The starting design is a 75-residue minibinder with three helices, set against a protein-tyrosine-phosphatase from Hominifimenecus microfluidus. Every structure and every effect on binding here comes from a model's assessment of the interface, not from measurement.

Target sequence: MIDIHTHVLPGIDDGSRDLRTSMRMLMMAYKYGTRRVIATPHFRGDRYTATPDQIYRLTEQLNENIQTVGLQDLKVYPGNEILYDSRTSRYLREGRVLGLADTTYALIEFMPYVAEEEVRRAVMDIRMSGFRPVIAHVERYDQLEMDPDILYDLREQGARIQINASSLEGKVKRRILRTMKEGLIDFVASDGHGLEHRPMILGQNRRYIEKKLGTEAARDLYCCNAGEILAESPYR

Starting design: MSKKKTEDEIFQEFLEELKELRKEAKETGYSEDEIKELVFELLDLVSLVESVDDLEEFQKEMLKLYRERIKKRKK

Predicted starting complex, target first:
């Protein structure tokens, strides 16, 4: 499985605190079947401002330590989770923030109360800059309501759609399953921040999804769609 | 003059020692799965230490115990 949305880099955002925590998060992900991880630390203007060089260095450090402990089939890729604002497209073009695995896929989040029209404008703005927006944890945005027509429109504008694995255990589960059956969801990711609270576990729901949607649809959501991102990465 | 290592530096040294422990276990006849289990156990045990002042000594003690365990298993 491939996890495109994690806060595994030590000490640069609200995720992992230190190297010990990062290694334990990676071991937990490995035990649940994850083999490729994209590190997506927050970028939120003045609050979380880790530079690409810091992200590259910390990602390389984790990969070296992964090899040292013998998890040779596990790999971490650099990236960001970007809180969208009027500067986002410029930051992407200038290389101030990173696409997923250093590709033109960019993981974009919004505040929970974001207006639907604001999301639509953001998708267009990022697309016009030559980037491909991946909308993080789309189930969190109250005004989108997990509405299949809105999700369809966003995908037609060139967006890809990511759902948090934990949301498959919550109140929006049925709406998520409906949109998955309609082919409107592209990725399941952990959005992992730690060990006990918001763990980096992707595969816990996979058998349930296979049962509801079939093996091929589950393979796309947990592996193949994210594999298309990684196939374009210079870090393969 | 005293030089204090950071917690991450102490843990990084532990990871380098794990590399040698894995080599010793493989030479003794541990399977790949058994070696992963040993590594996971050691990393879990070291994570229990909250005091940076105690971490380096605890890591050395755990490595010593696990190396002795590996040596006692002759096959």
């Amino acid at each position: 499985m491939i996890d495109i949305h994690t806060h595994v880099l030590p000490g640069i955002d609200d995720g992992s605190r230190d190297l010990r925590t990062s290694m334990r998060m990676l071991m937990m992900a490995y035990k649940y079947g994850t083999r490729r991880v994209i590190a997506t630390p927050h970028f939120r203007g003045d609050r979380y401002t880790a530079t690409p060089d810091q992200i590259y260095r910390l990602t390389e450090q984790l990969n070296e330590n992964i090899q040292t402990v013998g998890l040779q089939d596990l790999k971490v890729y650099p990236g960001n989770e970007i809180l969208y604002d009027s500067r986002t497209s410029r930051y992407l073009r200038e290389g101030r923030v990173l696409g997923l695995a250093d590709t033109t896929y960019a993981l974009i989040e919004f505040m929970p109360y974001v207006a639907e029209e604001e999301v639509r404008r953001a998708v267009m703005d990022i697309r016009m800059s030559g980037f491909r927006p991946v909308i993080a944890h789309v189930e969190r945005y109250d005004q989108l309501e997990m509405d299949p027509d809105i999700l369809y429109d966003l995908r037609e504008q060139g967006a890809r759609i990511q759902i948090n694995a934990s949301s498959l255990e919550g109140k929006v589960k049925r709406r998520i399953l409906r949109t998955m059956k309609e082919g409107l969801i592209d990725f399941v990711a952990s959005d992992g921040h730690g060990l006990e609270h918001r763990p980096m576990i992707l595969g816990q729901n996979r058998r349930y999804i296979e049962k509801k949607l079939g093996t091929e649809a589950a393979r796309d959501l947990y592996c193949c769609n994210a594999g298309e991102i990684l196939a374009e990465s210079p870090y393969r | 003059m005293s030089k204090k290592k950071t917690e991450d530096e102490i843990f990084q040294e532990f990871l380098e020692e794990l590399k040698e422990l894995r080599k010793e276990a493989k030479e003794t006849g541990y399977s790949e799965d058994e070696i992963k289990e040993l590594v996971f156990e050691l990393l879990d045990l070291v994570s229990l230490v909250e005091s940076v002042d105690d971490l380096e000594e605890f890591q050395k003690e755990m490595l010593k115990l696990y190396r002795e365990r590996i040596k006692k298993r002759k096959k």

Binder helix 1 runs past the target's L19, M23, N65 and V69. Helix 2 lays F40 against the target's M27, K31 and L71, and pairs D44 with its R24. The target's R20 meets all three helices, as well as the binder's backbone at V46 and V49.

## Mutant 1: position 47

S to M at position 47, in helix 2, is predicted to leave the complex about as stable. Serine hydrogen-bonds to the target's R24, whereas methionine lies against both R20 and R24. The added packing may just offset the lost bond, and the starting design stays.

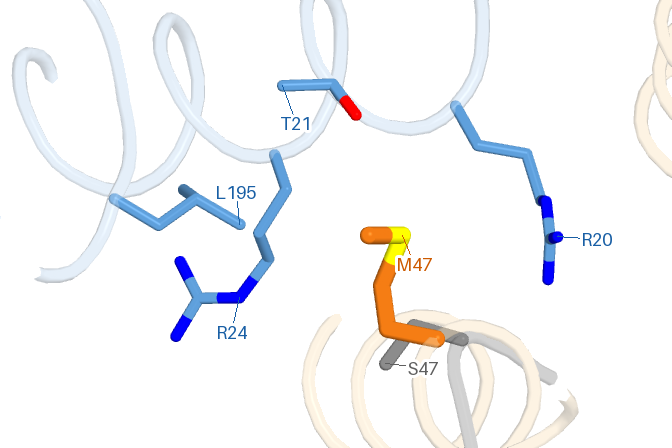
S to M at position 47 near the target's R20 and R24, with the old side chain gray, the new one orange and target residues blue. Only one of the repeated predictions is pictured each time, with dashes for its possible hydrogen bonds; a bond that most other predictions lack is treated as absent in the text.

## Mutant 2: positions 7, 15, 22 and 55

Carrying E to D at position 7, L to I at 15, R to E at 22 and L to E at 55, the modelled complex appears far less stable. No reliable pose emerges. Binder R22 had bonded to the backbone of the target's T68 and L55 had rested on its R20, but no single replacement can be blamed.

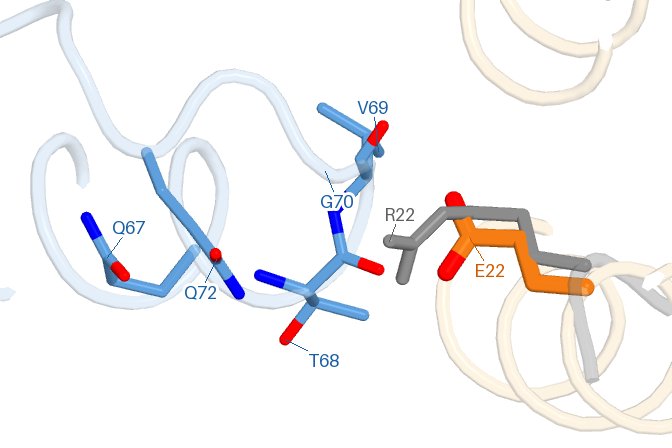
R to E at position 22, near the target's T68 and V69.

## Mutant 3: position 7

With E to D at position 7 alone, the binder is expected to hold about as tightly as the starting design, which stays. The shorter acid gives up the salt bridge to the target's R20 and only grazes it, so that bridge seems dispensable here.

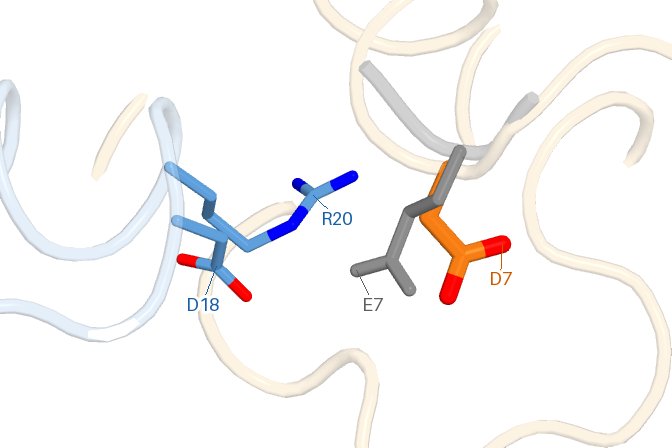
E to D at position 7, beside the target's D18 and R20.

## Mutant 4: positions 15, 22, 40 and 44

L to I at position 15, R to M at 22, F to Y at 40 and D to E at 44 make the binder less sticky in the prediction. The original residues reach the target's N65, T68, M27 and R24, respectively. The mutant's placement is too uncertain to show which change matters.

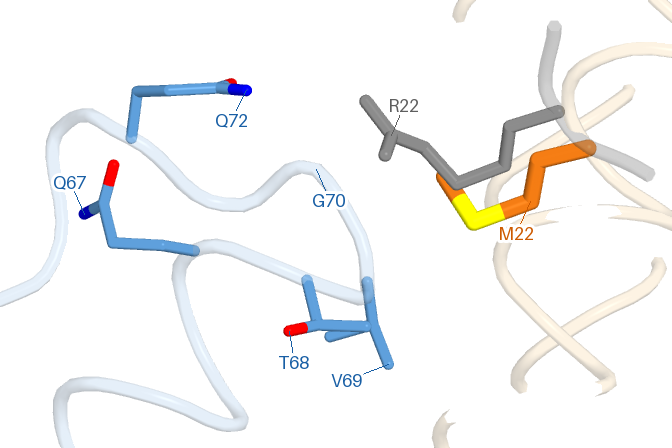
R to M at position 22, near the target's T68 and V69.

## Mutant 5: positions 36 and 40

K to R at position 36 and F to M at 40 reduce predicted affinity. Arginine rests on the target's Y30 and L71, where lysine had hydrogen-bonded to Y30. Methionine keeps the target's M27 and K31 but exchanges L71 for Y30. A flexible chain may fill this patch less well than a ring, though the two effects cannot be separated.

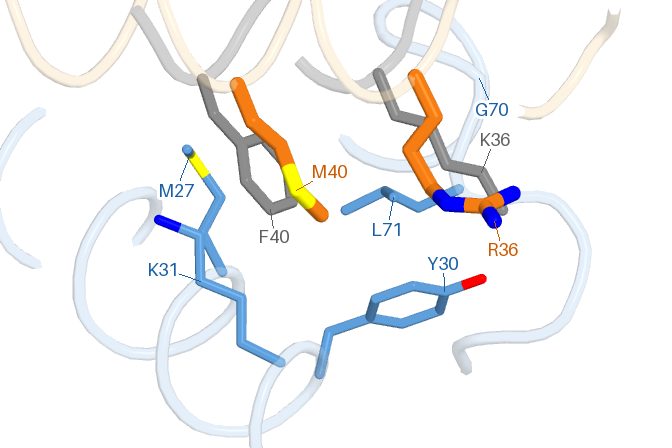
F to M at position 40 and K to R at 36, with the target's M27, Y30, K31 and L71.

## Mutant 6: positions 36 and 47

With K to L at position 36 and S to M at 47, computed binding surpasses that of the starting design. Leucine trades the hydrogen bond to the target's Y30 for nonpolar contact with Y30 and L71, while methionine again covers its R20 and R24. Since M47 alone was neutral, L36 probably supplies the gain, perhaps with its help. This becomes the best design so far.

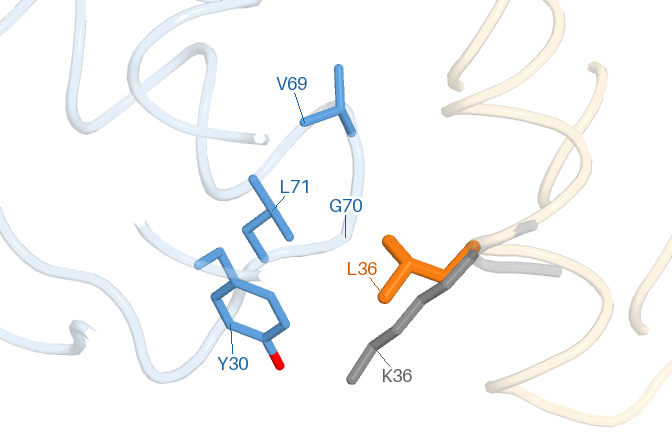
K to L at position 36, beside the target's Y30 and L71.

## Mutant 7: positions 7, 12, 43 and 55

E to D at position 7, Q to R at 12, L to M at 43 and L to D at 55 are predicted to destabilize the complex greatly. Position 12 loses its hydrogen bond to the target's N65, while M43 stays on the target's M27. D55 forms a salt bridge with the target's R20, but the binder's backbone bonds to that arginine disappear. A new charge pair need not make up for the contacts lost around it.

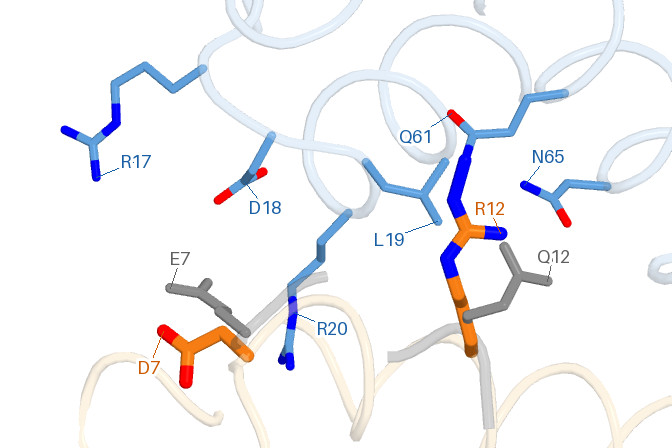
Q to R at position 12 and E to D at 7, with the target's L19, R20 and N65.

## Mutant 8: positions 7, 37, 40 and 71

Carrying E to D at positions 7 and 37, F to Y at 40 and K to R at 71, the modelled complex looks much less stable, and its pose is uncertain. Binder positions 37 and 71 had no lasting target contact and D7 was tolerated earlier, which casts suspicion on Y40 without isolating it.

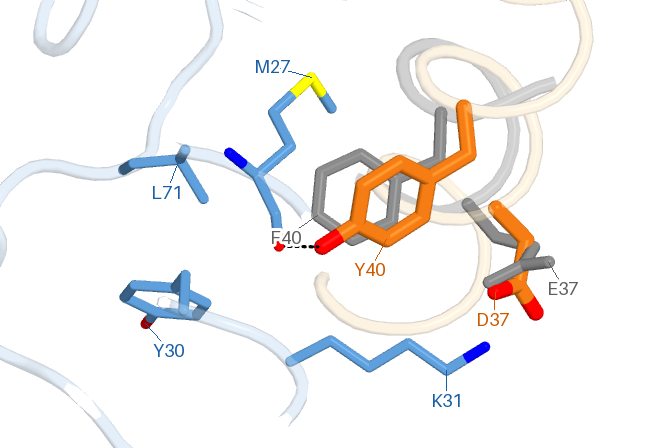
F to Y at position 40 and E to D at 37, with the target's M27, K31 and L71.

## Mutant 9: position 15

With L to F at position 15, the binder is expected to hold far less tightly. Leucine lies against the target's N65, and the ring also reaches L19, M23 and V69. However, binder F11 loses its hold on the target's L19 and M23. The larger side chain seems to crowd out its neighbour.

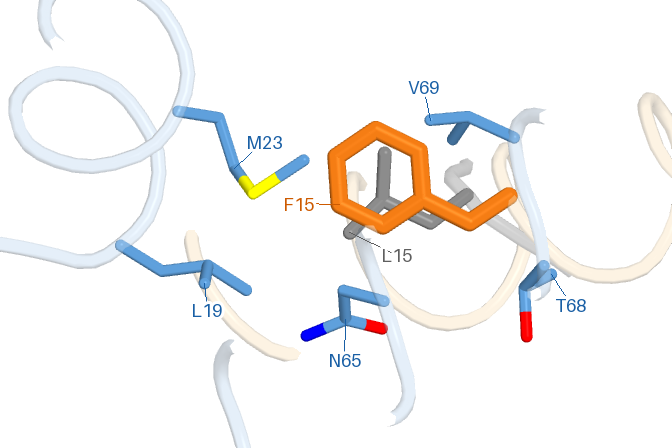
L to F at position 15, among the target's L19, M23, N65 and V69.

## Mutant 10: positions 7, 11, 12 and 39

E to W at position 7, F to Y at 11, Q to T at 12 and V to D at 39 leave the binder much less sticky in the prediction. No dependable pose remains to inspect. One possible cost is placing a charge where binder V39 had nestled against the target's nonpolar V69.

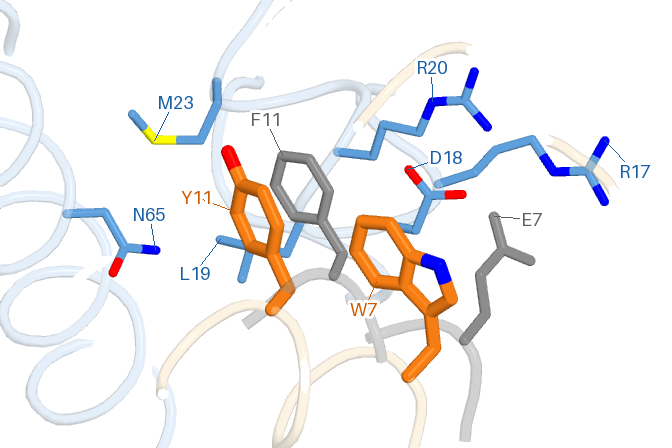
F to Y at position 11 and E to W at 7, near the target's L19, R20 and M23.

## Mutant 11: positions 18 and 55

L to M at position 18 and L to I at 55 sharply reduce predicted affinity. Position 18 loses a faint contact with the target's V69, and isoleucine only brushes the R20 that leucine had supported. The salt bridges from binder E7 and D44 also vanish, suggesting that small changes in shape can unsettle the wider interface.

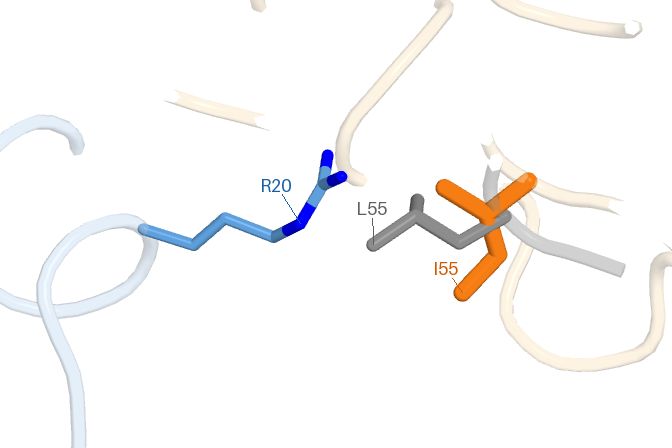
L to I at position 55, beside the target's R20.

## Mutant 12: position 40

With F to Y at position 40 alone, computed binding trails that of the best design so far. The ring keeps the target's M27 but loses K31 and L71. The added hydroxyl probably fits poorly on this largely nonpolar patch.

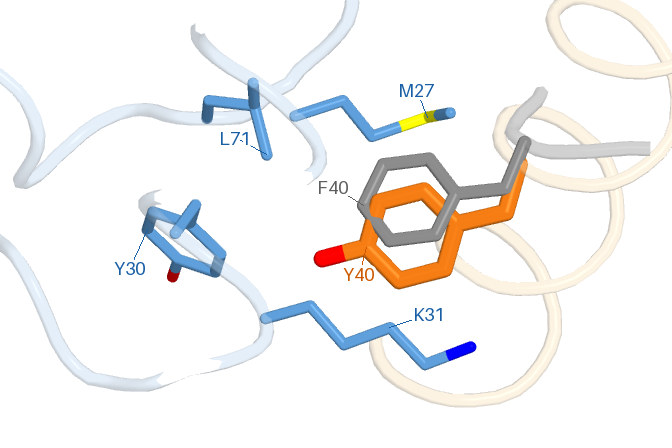
F to Y at position 40, with the target's M27, K31 and L71.

## Mutant 13: positions 7 and 11

E to Q at position 7 and F to G at 11 are predicted to destabilize the complex severely, and the model finds no convincing pose. The pair removes both a charge facing the target's R20 and the side chain covering its L19 and M23. Glycine may also loosen helix 1.

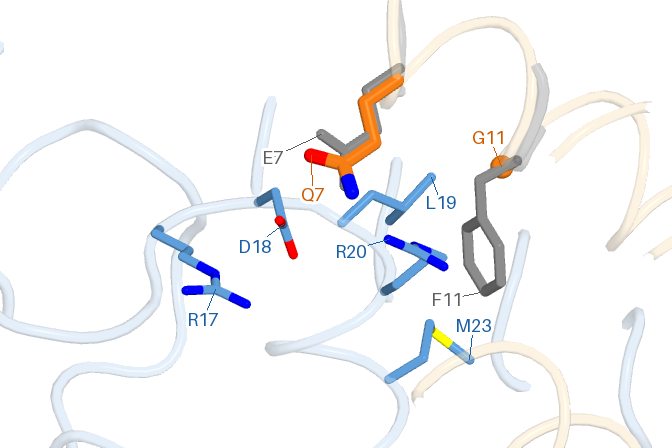
E to Q at position 7 and F to G at 11, near the target's L19, R20 and M23.

## Mutant 14: position 43

Carrying L to M at position 43, the modelled complex appears more stable. Methionine keeps leucine's contact with the target's M27 and extends to R24, plausibly fitting along the nonpolar stem of the arginine. This benefit was hidden among the other replacements of mutant 7. M43 joins L36 and M47 in the best design so far.

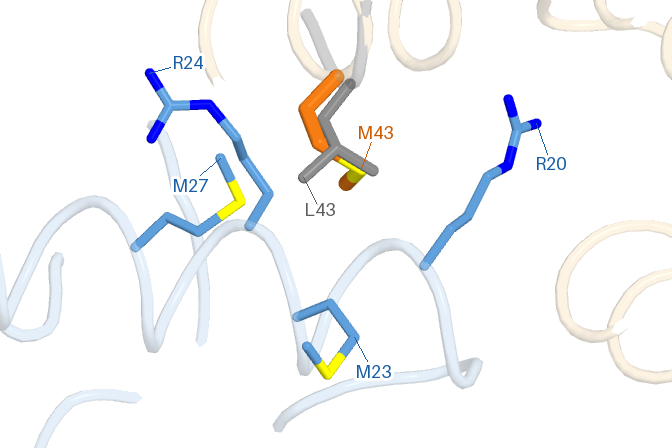
L to M at position 43, beside the target's R24 and M27.

## Mutant 15: positions 11, 15, 47 and 50

With F to A at position 11, L to I at 15, M to D at 47 and E to W at 50, the binder is expected to hold much less tightly. I15 touches more of the target and D47 forms salt bridges with its R20 and R24. Yet A11 scarcely reaches the target's L19 and R20, W50 finds no stable partner, and binder E7 and V49 let go of R20. These losses may outweigh the new pairings.

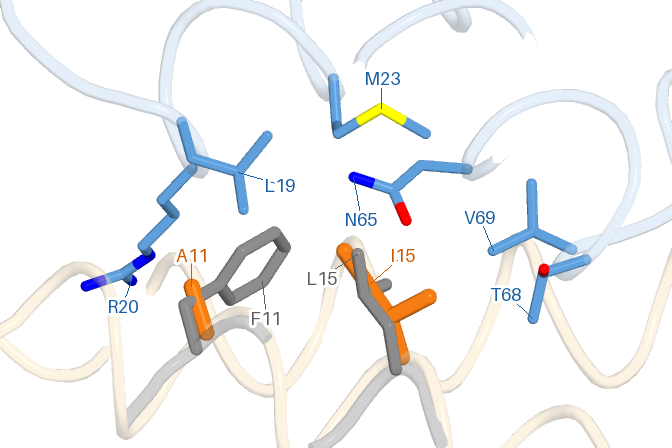
L to I at position 15 and F to A at 11, with the target's L19, R20, N65 and V69.

## Mutant 16: positions 7, 11, 48 and 54

E to D at position 7, F to T at 11, L to M at 48 and D to E at 54 make the binder stickier in the prediction. D7 both rests on and pairs with the target's R20. T11 retains the target's L19 and R20 but gives up M23, while binder L15 now reaches L19. M48 and E54 make no lasting target contact. Helix 1 may be seating differently, though no replacement can take sole credit. All four enter the best design so far.

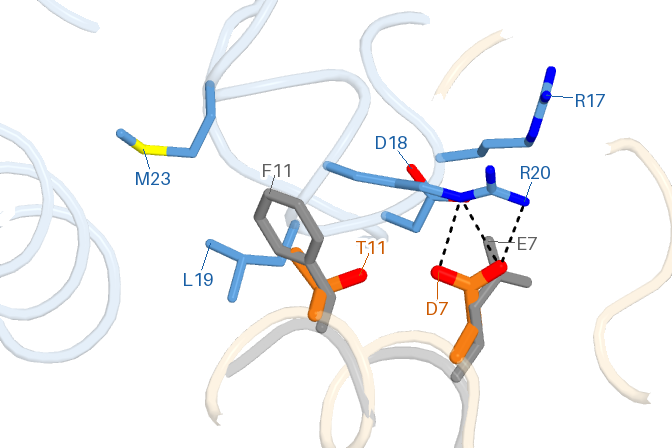
E to D at position 7 and F to T at 11, near the target's D18, L19 and R20.

## Mutant 17: position 40

F to L at position 40 greatly reduces predicted affinity. Leucine keeps the target's M27 and K31 but misses L71, and several helix 1 contacts with its L19 and R20 are lost. Methionine and tyrosine also missed L71, suggesting that phenylalanine's shape matters as well as its nonpolar character.

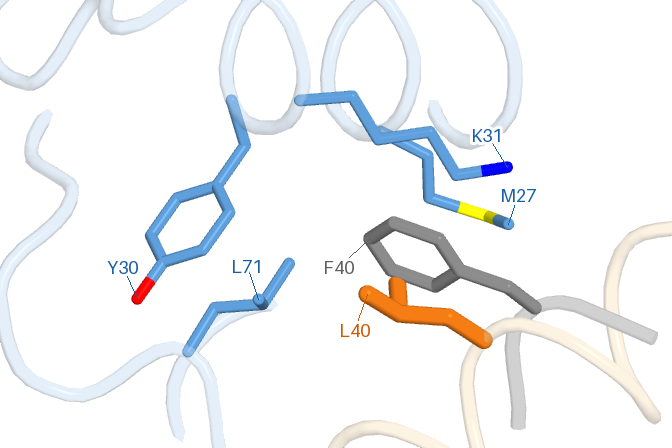
F to L at position 40, with the target's M27, K31 and L71.

## Mutant 18: positions 8 and 19

With D to Q at position 8 and K to Q at 19, computed binding falls below that of the best design so far. Q19 rests on the target's T68 just as lysine did. Q8, however, loses aspartate's hydrogen bond to the backbone of the target's L19, making it the likelier cause.

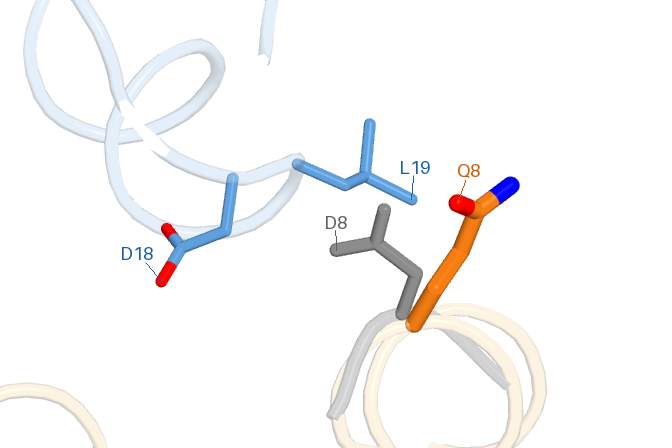
D to Q at position 8, beside the target's D18 and L19.

## The final design and what the target wants

The best design overall is mutant 16, predicted to bind far better than the start. It carries D7, T11, L36, M43, M47, M48 and E54.

Final design: MSKKKTDDEITQEFLEELKELRKEAKETGYSEDEILELVFELMDLVMMVESVDELEEFQKEMLKLYRERIKKRKK

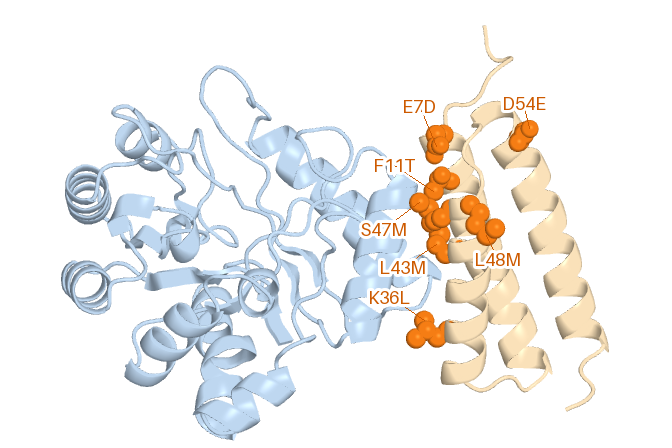
The whole final complex, with the target pale blue, the binder pale orange and side chains that differ from the start as orange spheres.

The predictions favor nonpolar side chains along binder helix 2: phenylalanine at 40 across the target's M27, K31 and L71, leucine at 36 against Y30 and L71, and methionine at 43 on M27 and the neighbouring arginines. They also favor enclosing the target's R20 with an acid at 7, leucine at 55 and backbone bonds from 46 and 49, while D44 pairs with the target's R24.

On helix 1, the favored design keeps D8, Q12 and R22 as hydrogen-bonding partners and leucine at 15. Position 11 accepts phenylalanine or, in the final combination, threonine. The predictions argue against a ring at 15 and against tyrosine or leucine at 40. With less certainty, since these were tried only in combinations, they also discourage glycine or alanine at 11 and trading the packing at 47 or 55 for extra salt bridges.